Learning a protein surface by substitution: a minibinder against a hydrogenase expression/formation protein

The target is a hydrogenase expression/formation protein from Pseudomonadota, possibly a single domain of it.

Target sequence: AALAAAAHAAAAPELPASDTHPSGVMNAPAILTEVRDQVARWRAGAAPHVINLTLLPLSSEDGAFIDAVLGGGPVSVLSRGYGNCRIASTGVVHCWRIAYFNSQDTLILNTIEITDLPEIVQAAPEDIDDSHERLAQLIDWVEEA

Starting binder, 71 residues: SNYKMIIIILENKFKVTFKFFKGSDKVKIIYYSKGEEKEITVDKEKFKKIYEELKKEFGIEVEEIEDYLNN

This is the structural model for those sequences.
């Protein structure tokens, strides 16, 4: 709840109309139209939605346009172990960029997720292990110094 | 926004949050100890020590944090 509220507080202005794009942009306006529509559906109670960018023929101009319109938010997440995942809040409320990489750092899945908070970020540490206690001990040790 | 938040998750084995504030050398750290969520605020020097030990112990390097510490 606190993290979701933090992401919302960073929200940028609403998305521009799709007909206001630079030359060379082909697929980005449709993607951004889908973002706009899915944010509206989420606010009206729909389940979270995922837009899979990996399967789309995106030009570099498409990518740059999407990045510029969505903007950056204040939250970045690095998840490692069972797969490498980078998650970033955007300047658009309820809109997140999520990228998955294989063990060789090759991008294998690139998505936009419409949700209040992605589930991977919501996971609490259910099985406390030695790594958590070592981290806590490290923090306590530095605090004492 | 007046902050930046970086969350590090390692296979659900640990989760630590670093919250950085514009115009401040203070860093808020949220972590778990003995099943309880804890929150402390440290200065940049103490944060650097914690982060360097995190890199050493867990092999984690975060470009955004490196940039913060080198500025």
């Amino acid at each position: 709840a606190a993290l979701a509220a933090a992401a919302h507080a960073a929200a940028a202005p609403e998305l521009p109309a799709s007909d206001t794009h630079p030359s060379g942009v082909m697929n980005a306006p449709a993607i951004l139209t889908e973002v706009r529509d899915q944010v509206a559906r989420w606010r009206a109670g729909a389940a979270p939605h995922v837009i899979n960018l990996t399967l789309l023929p995106l030009s570099s101009e498409d990518g740059a346009f999407i990045d510029a319109v969505l903007g950056g938010g204040p939250v970045s997440v690095l998840s490692r172990g069972y797969g490498n995942c980078r998650i970033a809040s955007t300047g658009v409320v309820h809109c997140w960029r999520i990228a998955y990489f294989n063990s060789q750092d090759t991008l294998i899945l690139n998505t936009i997720e419409i949700t209040d908070l992605p589930e991977i970020v919501q996971a609490a540490p259910e099985d406390i292990d030695d790594s958590h206690e070592r981290l806590a001990q490290l923090i306590d040790w530095v605090e004492e110094a | 926004s007046n902050y930046k938040m970086i969350i590090i998750i390692l296979e659900n084995k640990f989760k630590v949050t670093f919250k950085f504030f514009k115009g401040s050398d203070k860093v808020k750290i949220i972590y778990y100890s003995k099943g309880e969520e804890k929150e402390i605020t440290v200065d940049k020097e103490k944060f650097k020590k914690i982060y360097e030990e995190l890199k050493k112990e867990f092999g984690i390097e975060v470009e955004e944090i490196e940039d913060y510490l080198n500025n």

Everything said here about structure and binding is computed; nothing has been measured at the bench.

1. If N12G, S33K and V62M went into the binder together, would the complex with the target be more or less stable? Asn12, in the loop after strand 1, lies lightly against the target's Pro125. Ser33, on strand 3, brushes the target's Glu133 and Ala136, and Val62, in a loop near the end of the chain, just meets its Leu78. About equally stable, by prediction, so the starting binder remains the best design so far. Lys33 forms a salt bridge with the target's Asp140 and Met62 sits firmly on Leu78, while Gly12 has only a faint contact with Arg80. Binder Tyr3 and Met5 lose contacts at the other end of the sheet, which perhaps offsets the gains.

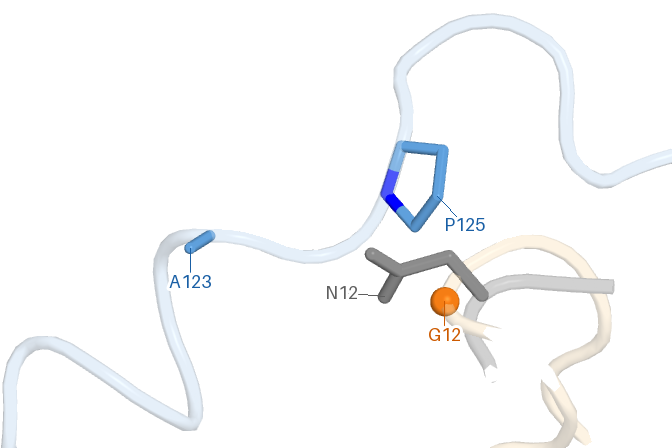
N12G, with the old side chain in gray, the new residue in orange and the target's Ala123 and Pro125 in blue. These views use one predicted model apiece and draw its polar contacts as dashes; the text follows the consensus of the predictions, so the two can differ.

2. I would like to ask, if you don't mind, whether V16I is bad news for the binding of the binder. Val16 is on strand 2, where it rests against the target's Leu135. No, it's good news: binding is predicted to improve, and Ile16 is carried forward in the best design so far. The surprise is in the contacts. Ile16 has only a light touch on the target's Ile139, and binder Lys13 lets go of Asp129. The extra greasy bulk may help, but the modelled contacts do not explain the gain.

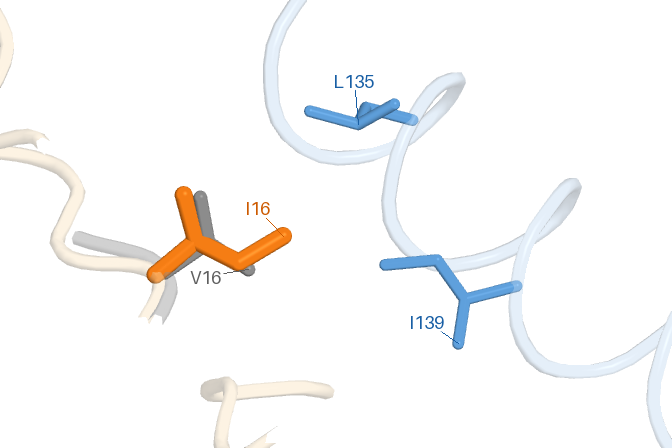
V16I, shown with the target's Leu135 and Ile139.

3. Characterise the effect of K15L, Y31W and K38R, made together, on binding to the target. The side chain of Lys15, on strand 2, hydrogen-bonds to the target's backbone at Val121 and Ala123. Tyr31, on strand 3, lies on Ala136 and Ile139 and hydrogen-bonds to Asp140, while Lys38, on strand 4, comes lightly near that same aspartate. Unfavourable: binding is predicted to suffer, and none of the three is kept. Leu15 now touches Ile128, Trp31 covers Leu135 and Ile139, and Arg38 finds no lasting partner. The likely cost is polar: greasy contacts replace hydrogen bonds, though the round cannot say which substitution matters most.

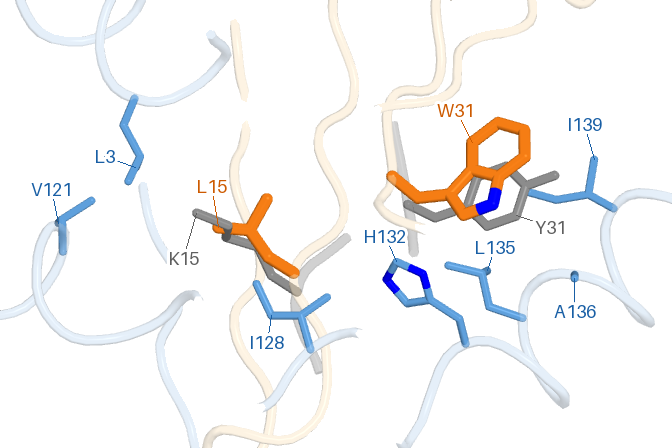
Y31W and K15L, shown with the target's Leu3, Val121, Ile128, His132, Leu135, Ala136 and Ile139.

4. What if I8T, K46F and E64M went in together: would the complex be more or less stable? Ile8, on strand 1, grazes the target's Leu78. Lys46, on helix 1, lies along Val142, and Glu64, on helix 2, comes close to Ser76. Much less stable, the prediction says, and the best design so far stands. Thr8 pairs through its backbone with the target's Ser76 and Leu78, Phe46 covers Leu138 and Val142, and Met64 is placed much as glutamate was. Ile6 also takes up backbone pairing with the target, while Tyr3 loses its contacts. Strand 1 seems to have changed its pairing with the target, a plausible source of the loss, but no single substitution can be blamed.

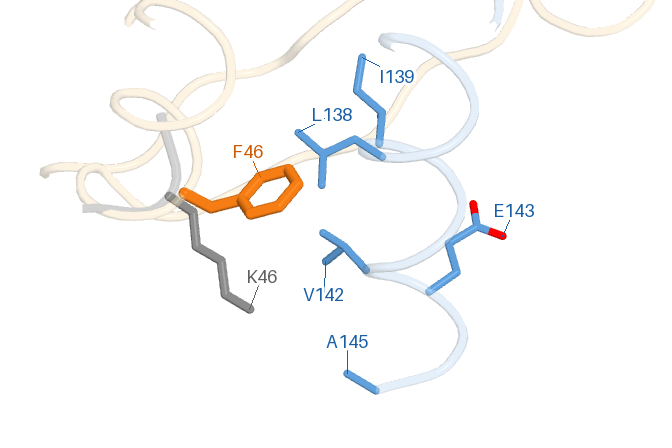
K46F, shown with the target's Leu138, Ile139, Val142, Glu143 and Ala145.

5. Might I ask whether I40K is bad news for the binder? Ile40 is on strand 4, against the target's Ile139 and Glu143. No, it is good news, with binding predicted to improve, and Lys40 joins the best design so far. Its side chain hydrogen-bonds to the target's backbone at Ile139, Asp140 and Val142, and it also lies against Glu144. This end of the target is rich in acidic residues, so a positive charge probably suits it better than a greasy side chain does.

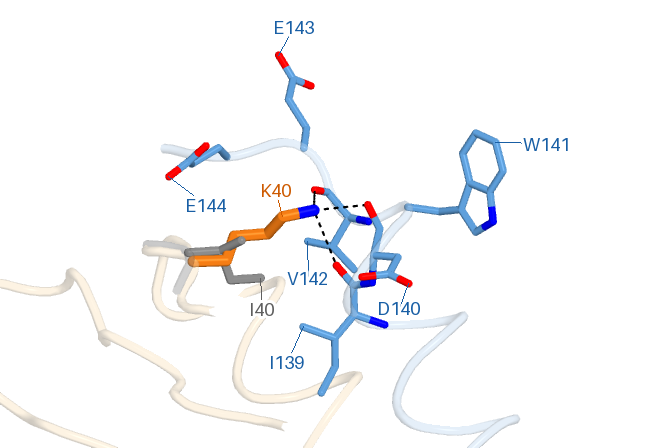
I40K, shown with the target's Ile139, Asp140, Trp141, Val142, Glu143 and Glu144.

6. How would you characterise the effect of K4F, I16V and K26E, taken together, on binding to the target? Lys4, on strand 1, rests on Pro74 and hydrogen-bonds to Ser76. Ile16, on strand 2, has light contact with Leu135 and Ile139, and Lys26, on strand 3, sits against Ala145. Neutral: predicted binding is essentially unaltered, and the three are set aside. Phe4 keeps Pro74 but gives up Ser76, Val16 still grazes Ile139, and Glu26 stays on Ala145. Most of the contacts survive, which fits the result, though effects of opposite sign could be cancelling.

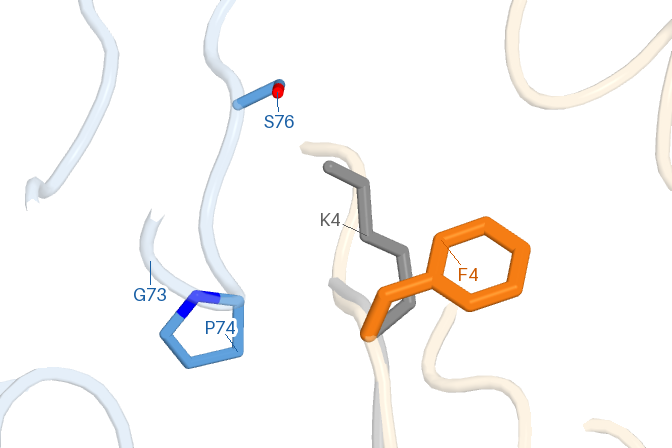
K4F, shown with the target's Gly73, Pro74 and Ser76.

7. Would I60V make the complex more stable, or less? Ile60 lies in the loop after helix 1 and has light contact with the target's Leu78 and Arg80. About equally stable, by prediction, so isoleucine stays. Val60 lightly touches the same two residues. Elsewhere, binder Glu57 loses its salt bridge with the target's Arg134, while Phe58 gains contact with Leu135. One small greasy side chain has replaced another, so a small effect is unsurprising.

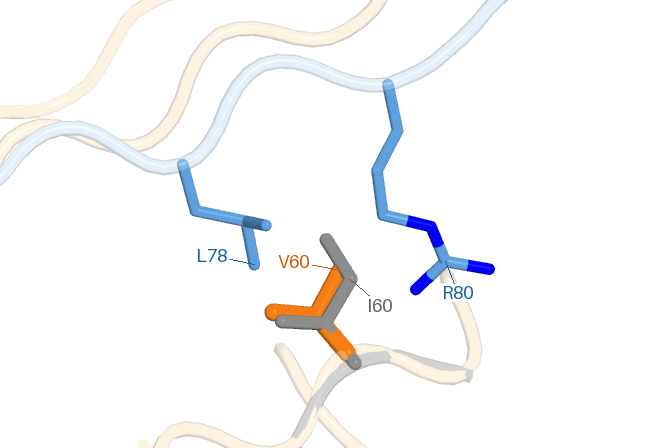
I60V, shown with the target's Leu78 and Arg80.

8. Here is V62M again, now by itself: is it bad news for binding? Val62 still only skims the target's Leu78. Neither good nor bad, according to the prediction, and the best design so far keeps its valine. The longer Met62 does settle on Leu78, but binder Lys4, Met5 and Ile9 lose contacts with Pro74, Val75 and Val77. The local gain in greasy contact may simply be paid for along strand 1.

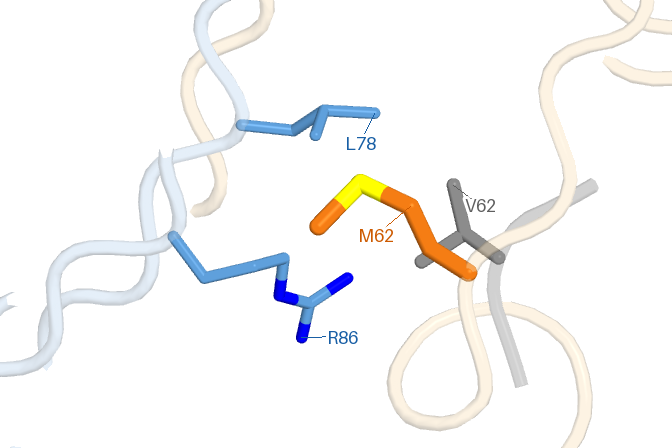
V62M, shown with the target's Leu78 and Arg86.

9. Characterise the effect of K15E on binding to the target. On strand 2, the Lys15 side chain hydrogen-bonds to the target's backbone at Val121 and Ala123 and lies against Pro125. Unfavourable: binding is expected to suffer, and lysine is retained. Glu15 keeps only a weak contact with Ala123, and nearby Asn12 loses its backbone pairing with Glu126. The lost lysine hydrogen bonds are the likely reason, and they were also lost when leucine stood here in round 3.

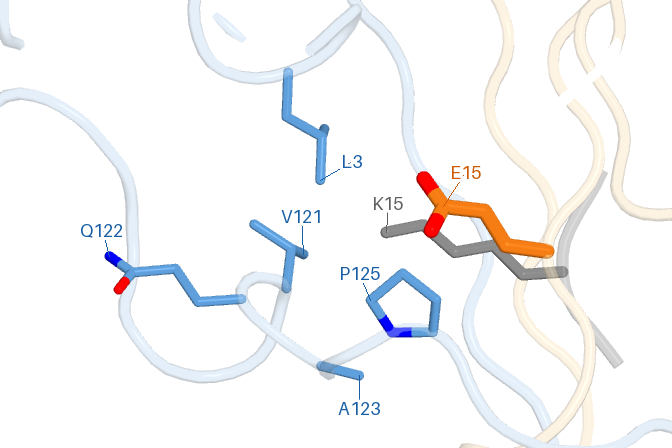
K15E, shown with the target's Leu3, Val121, Gln122, Ala123 and Pro125.

10. If I6Y went into the binder, would the complex be more stable or less? Ile6 is on strand 1, with a slight contact to the target's Ser76. About equally stable, as computed, and the best design so far is unchanged. Tyr6 lies more fully on Ser76, and binder Ile50 picks up the target's Leu138. More contact brings no predicted gain here, and the contacts do not tell us why.

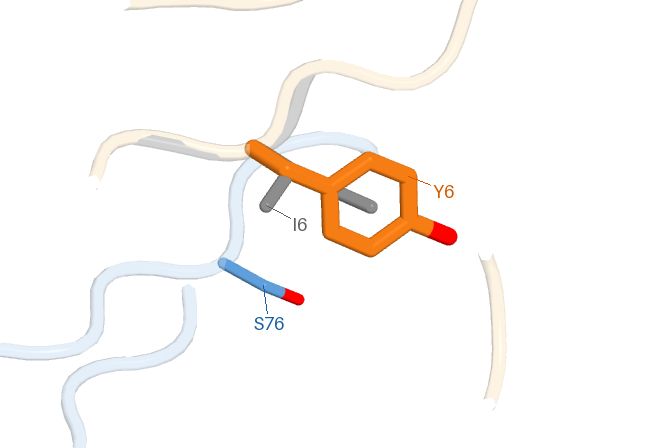
I6Y, shown with the target's Ser76.

11. May I ask whether I8F is bad news for the binding of the binder? Ile8, on strand 1, has a light contact with the target's Leu78. Yes, it's bad news: binding is predicted to weaken, and isoleucine stays. Phe8 covers Leu78 more fully, yet Lys15 loses a hydrogen bond to the backbone of Ala123, Lys46 leaves Glu143 and Phe58 leaves Ser131. The bulky ring perhaps disturbs the fit of its surroundings more than its own contact repays.

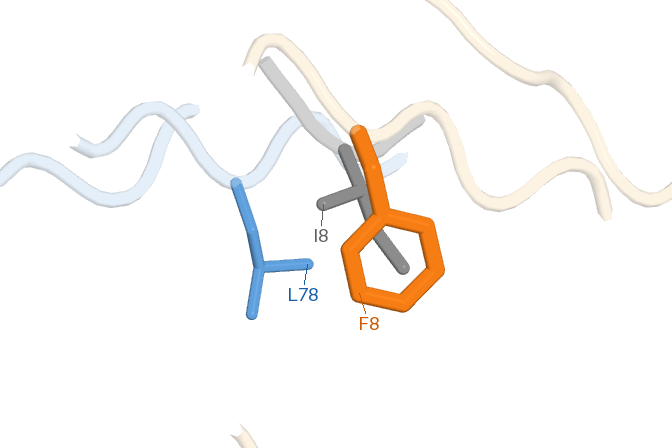
I8F, shown with the target's Leu78.

12. Characterise the effect on target binding of S33K, E53K and V62M together. Ser33, on strand 3, hydrogen-bonds to Asp140. Glu53, on helix 1, lies against Leu135 and Leu138, and Val62 skims Leu78. Favourable: binding is predicted to improve, and all three substitutions enter the best design so far. The binder shifts its position on the target. Lys33 forms salt bridges with both Asp140 and Glu143, Lys53 rests on Trp141, and Met62 touches Ser76 and Leu78. Added positive charge beside the target's acidic residues is a likely contributor. V62M alone was neutral in round 8, but the shares of S33K and E53K remain unseparated.

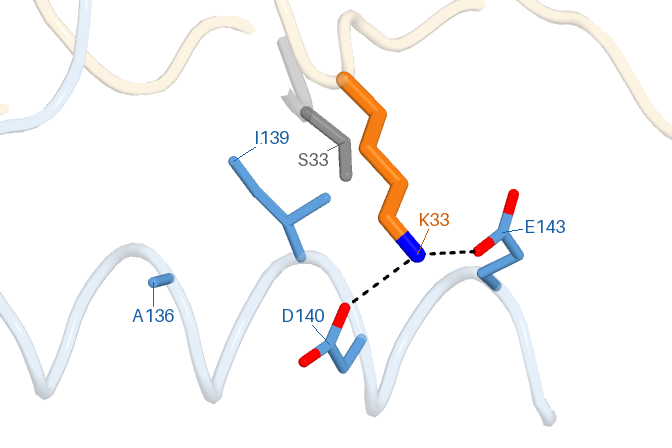
S33K, shown with the target's Ala136, Ile139, Asp140 and Glu143.

13. Suppose K4R, K13G and K40E are made together: is the complex more or less stable? Lys4 has a faint contact with Pro74. Lys13, on strand 2, touches Ile128 and His132, forms a salt bridge with Glu126 and hydrogen-bonds through its side chain to the backbone of Asp127. Lys40's side chain hydrogen-bonds to the backbone of Val142, Glu143 and Ala145. Less stable, by prediction, so all three lysines stay. Arg4 gains a hydrogen bond to Ser76, but Gly13 keeps only backbone pairing with Glu126, and Glu40 merely touches Val142. Losing two positive charges near acidic target residues is a probable cause, though the two losses cannot be ranked.

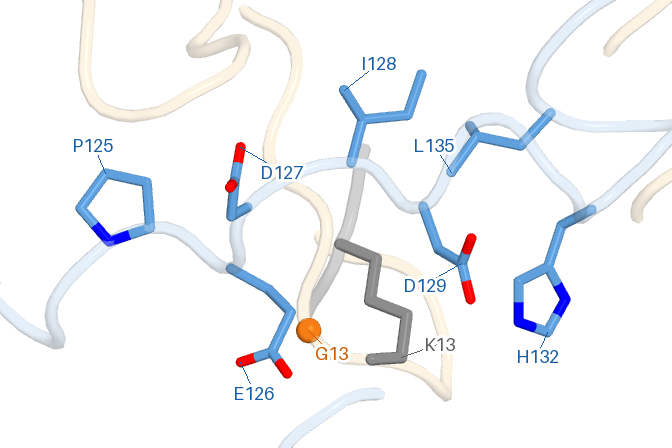
K13G, shown with the target's Pro125, Glu126, Asp127, Ile128, Asp129, His132 and Leu135.

14. Would K4R, F14Y and F58N, as a set, be bad news for binding? Lys4 still just reaches Pro74. Phe14, on strand 2, is set among Leu135, Leu138 and Ile139. Phe58, at the end of helix 1, covers Arg134, Leu135 and Leu138, while its backbone hydrogen-bonds to Arg80. Yes, bad news: the prediction is weaker binding, and the set is dropped. The binder shifts. Tyr14 moves to Ile128 and His132, Asn58 keeps only the backbone hydrogen bond, and Arg4 reaches Ser76. The target's greasy helix surface has probably lost aromatic cover, but the round does not say which position costs more.

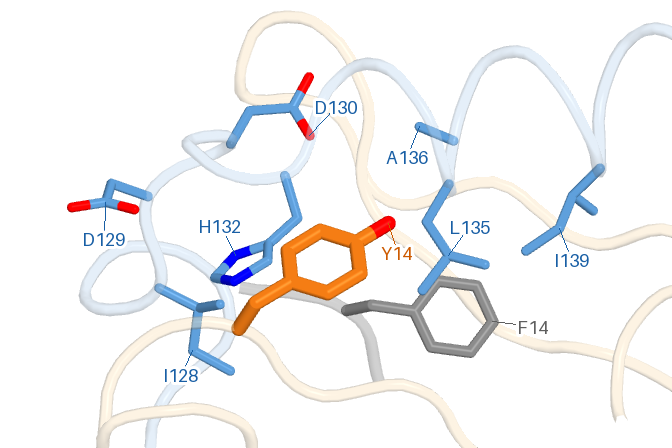
F14Y, made alongside K4R and F58N, shown with the target's Ile128, Asp129, Asp130, His132, Leu135, Ala136 and Ile139.

15. Characterise what K4R, L10A and L54D together do to binding. Lys4 has its light contact with Pro74, Leu10, at the end of strand 1, lies on Leu135, and Leu54, on helix 1, lies on Leu138. Strongly unfavourable: binding is predicted to suffer badly, and the best design so far stands. Ala10 pairs through its backbone with Leu78 and Arg80, Asp54 has no steady partner, and Arg4 is no better placed than lysine. The binder shifts, and Met5 and Ile7 lose backbone pairing with the target. Removing two greasy side chains from a greasy surface likely hurts, but their effects cannot be told apart.

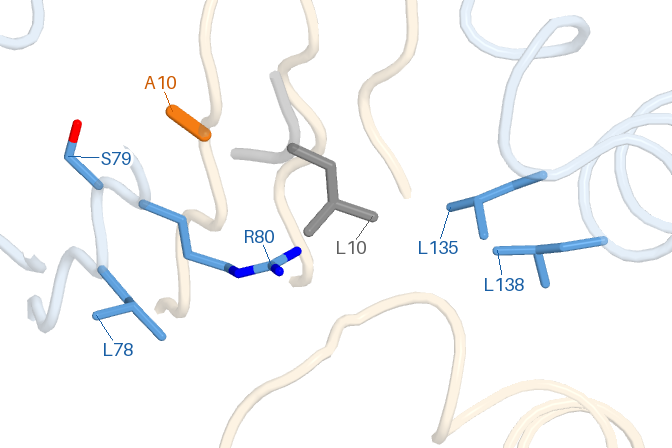
L10A, shown with the target's Leu78, Ser79, Arg80, Leu135 and Leu138.

16. Now F14Y on its own: does it leave the complex more stable, or less? Phe14 still sits among Leu135, Leu138 and Ile139. Less stable, the prediction says, so phenylalanine stays. Tyr14 keeps Leu135 but turns to Glu126, Asp127, Ile128 and His132, and neighbouring Lys13 loses its salt bridge with Glu126. The added hydroxyl is polar, and probably fits poorly where the aromatic ring had greasy company.

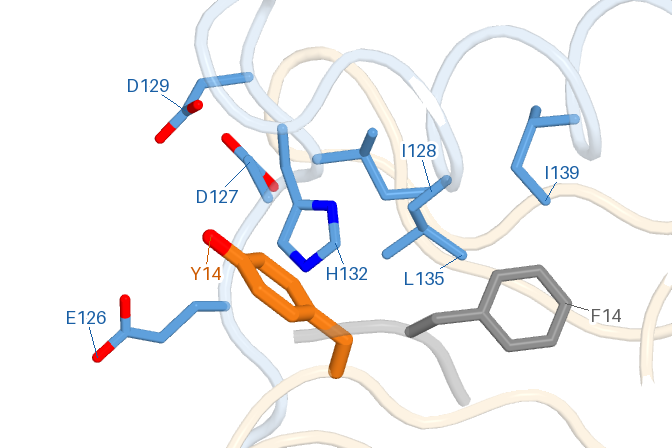
F14Y as a lone substitution, shown with the target's Glu126, Asp127, Ile128, Asp129, His132, Leu135 and Ile139.

17. I would like to ask next about I8W: is it bad news for the binder? Ile8, on strand 1, again has only slight contact with Leu78. Yes, and seriously so: binding is predicted to fall a long way, and isoleucine is kept. Trp8 lies squarely on Leu78, but Glu11 loses His132 and Leu135, and Lys13 loses Ile128. As with phenylalanine in round 11, a large ring seems to gain its own contact at its neighbours' expense.

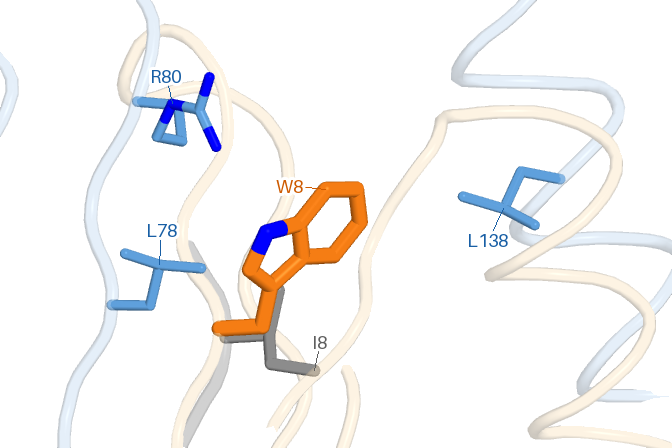
I8W, shown with the target's Leu78, Arg80 and Leu138.

18. Characterise the effect of K46D on binding to the target. Lys46, on helix 1, now has just a faint contact with the target's Ala145. Neutral: binding is predicted to be unaltered, and lysine remains in the best design so far. Asp46 has no steady contact with the target at all. With so little contact to lose, even a reversal of charge appears to matter little here.

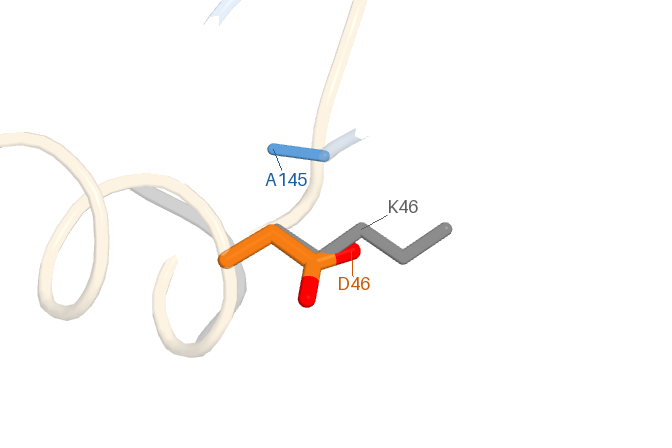
K46D, shown with the target's Ala145.

19. And if K46M went in instead, would the complex be more or less stable? The starting point is the same Lys46, lightly touching Ala145. Much less stable, by prediction, so lysine stays. Met46 gains contact with Val142, and Tyr31 gains a hydrogen bond to Asp140, but Glu11 loses His132 and Leu135, and Asn12 loses its backbone pairing with Glu126. Those losses are far from position 46, and the contacts do not really explain so large a drop.

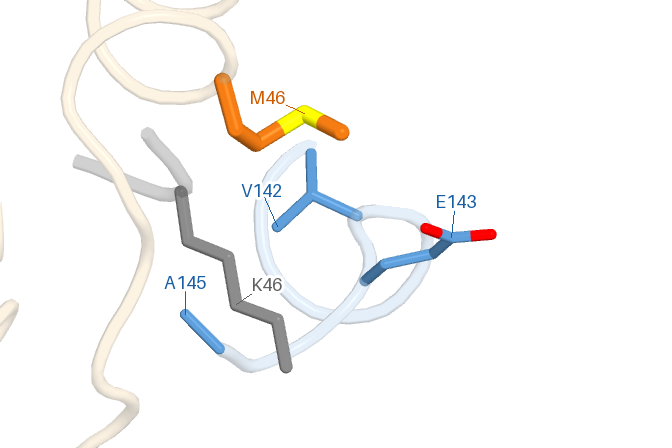
K46M, shown with the target's Val142, Glu143 and Ala145.

The best design overall is the one reached in round 12. It carries V16I, S33K, I40K, E53K and V62M, and is predicted to bind far better than the starting binder.

Final binder: SNYKMIIIILENKFKITFKFFKGSDKVKIIYYKKGEEKEKTVDKEKFKKIYEKLKKEFGIEMEEIEDYLNN

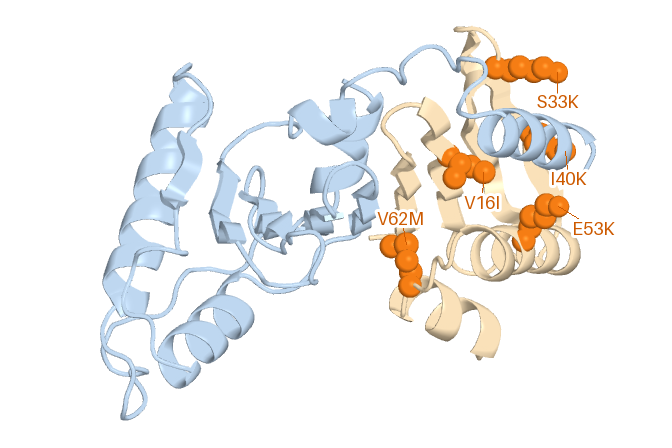
The whole final complex, with the target in pale blue, the binder in pale orange and the side chains that differ from the start as orange spheres.

What does this target want from a binder? The predictions favor an edge strand, with Met5, Ile7 and Ile9 pairing through their backbones along the target's strand from Pro74 to Arg80. Between them, position 8 should stay isoleucine, since phenylalanine is predicted to hurt and tryptophan to hurt more. Positions 6 and 60 look tolerant.

Against the target's helix around Leu135, Leu138 and Ile139, they favor greasy side chains: Phe14 above all, where tyrosine alone is unfavourable, and probably Leu10, Leu54 and Phe58, which were changed only in company. Isoleucine at 16 helped once, yet a return to valine among other changes cost nothing visible, so that preference is uncertain.

Near the acidic end of the target, at Asp140, Glu143 and Glu144, they favor lysine at 40 and probably at 33, with Lys53 nearby on Trp141. Lys15 should keep its hydrogen bonds to the backbone of Val121 and Ala123, and Lys13 probably its salt bridge with Glu126. Avoid glutamate at 15 and, more tentatively, at 40. At 46, lysine or aspartate is tolerated, but methionine is not. The broader lesson is that a new contact is no guarantee of better predicted binding: look also at what its neighbours give up.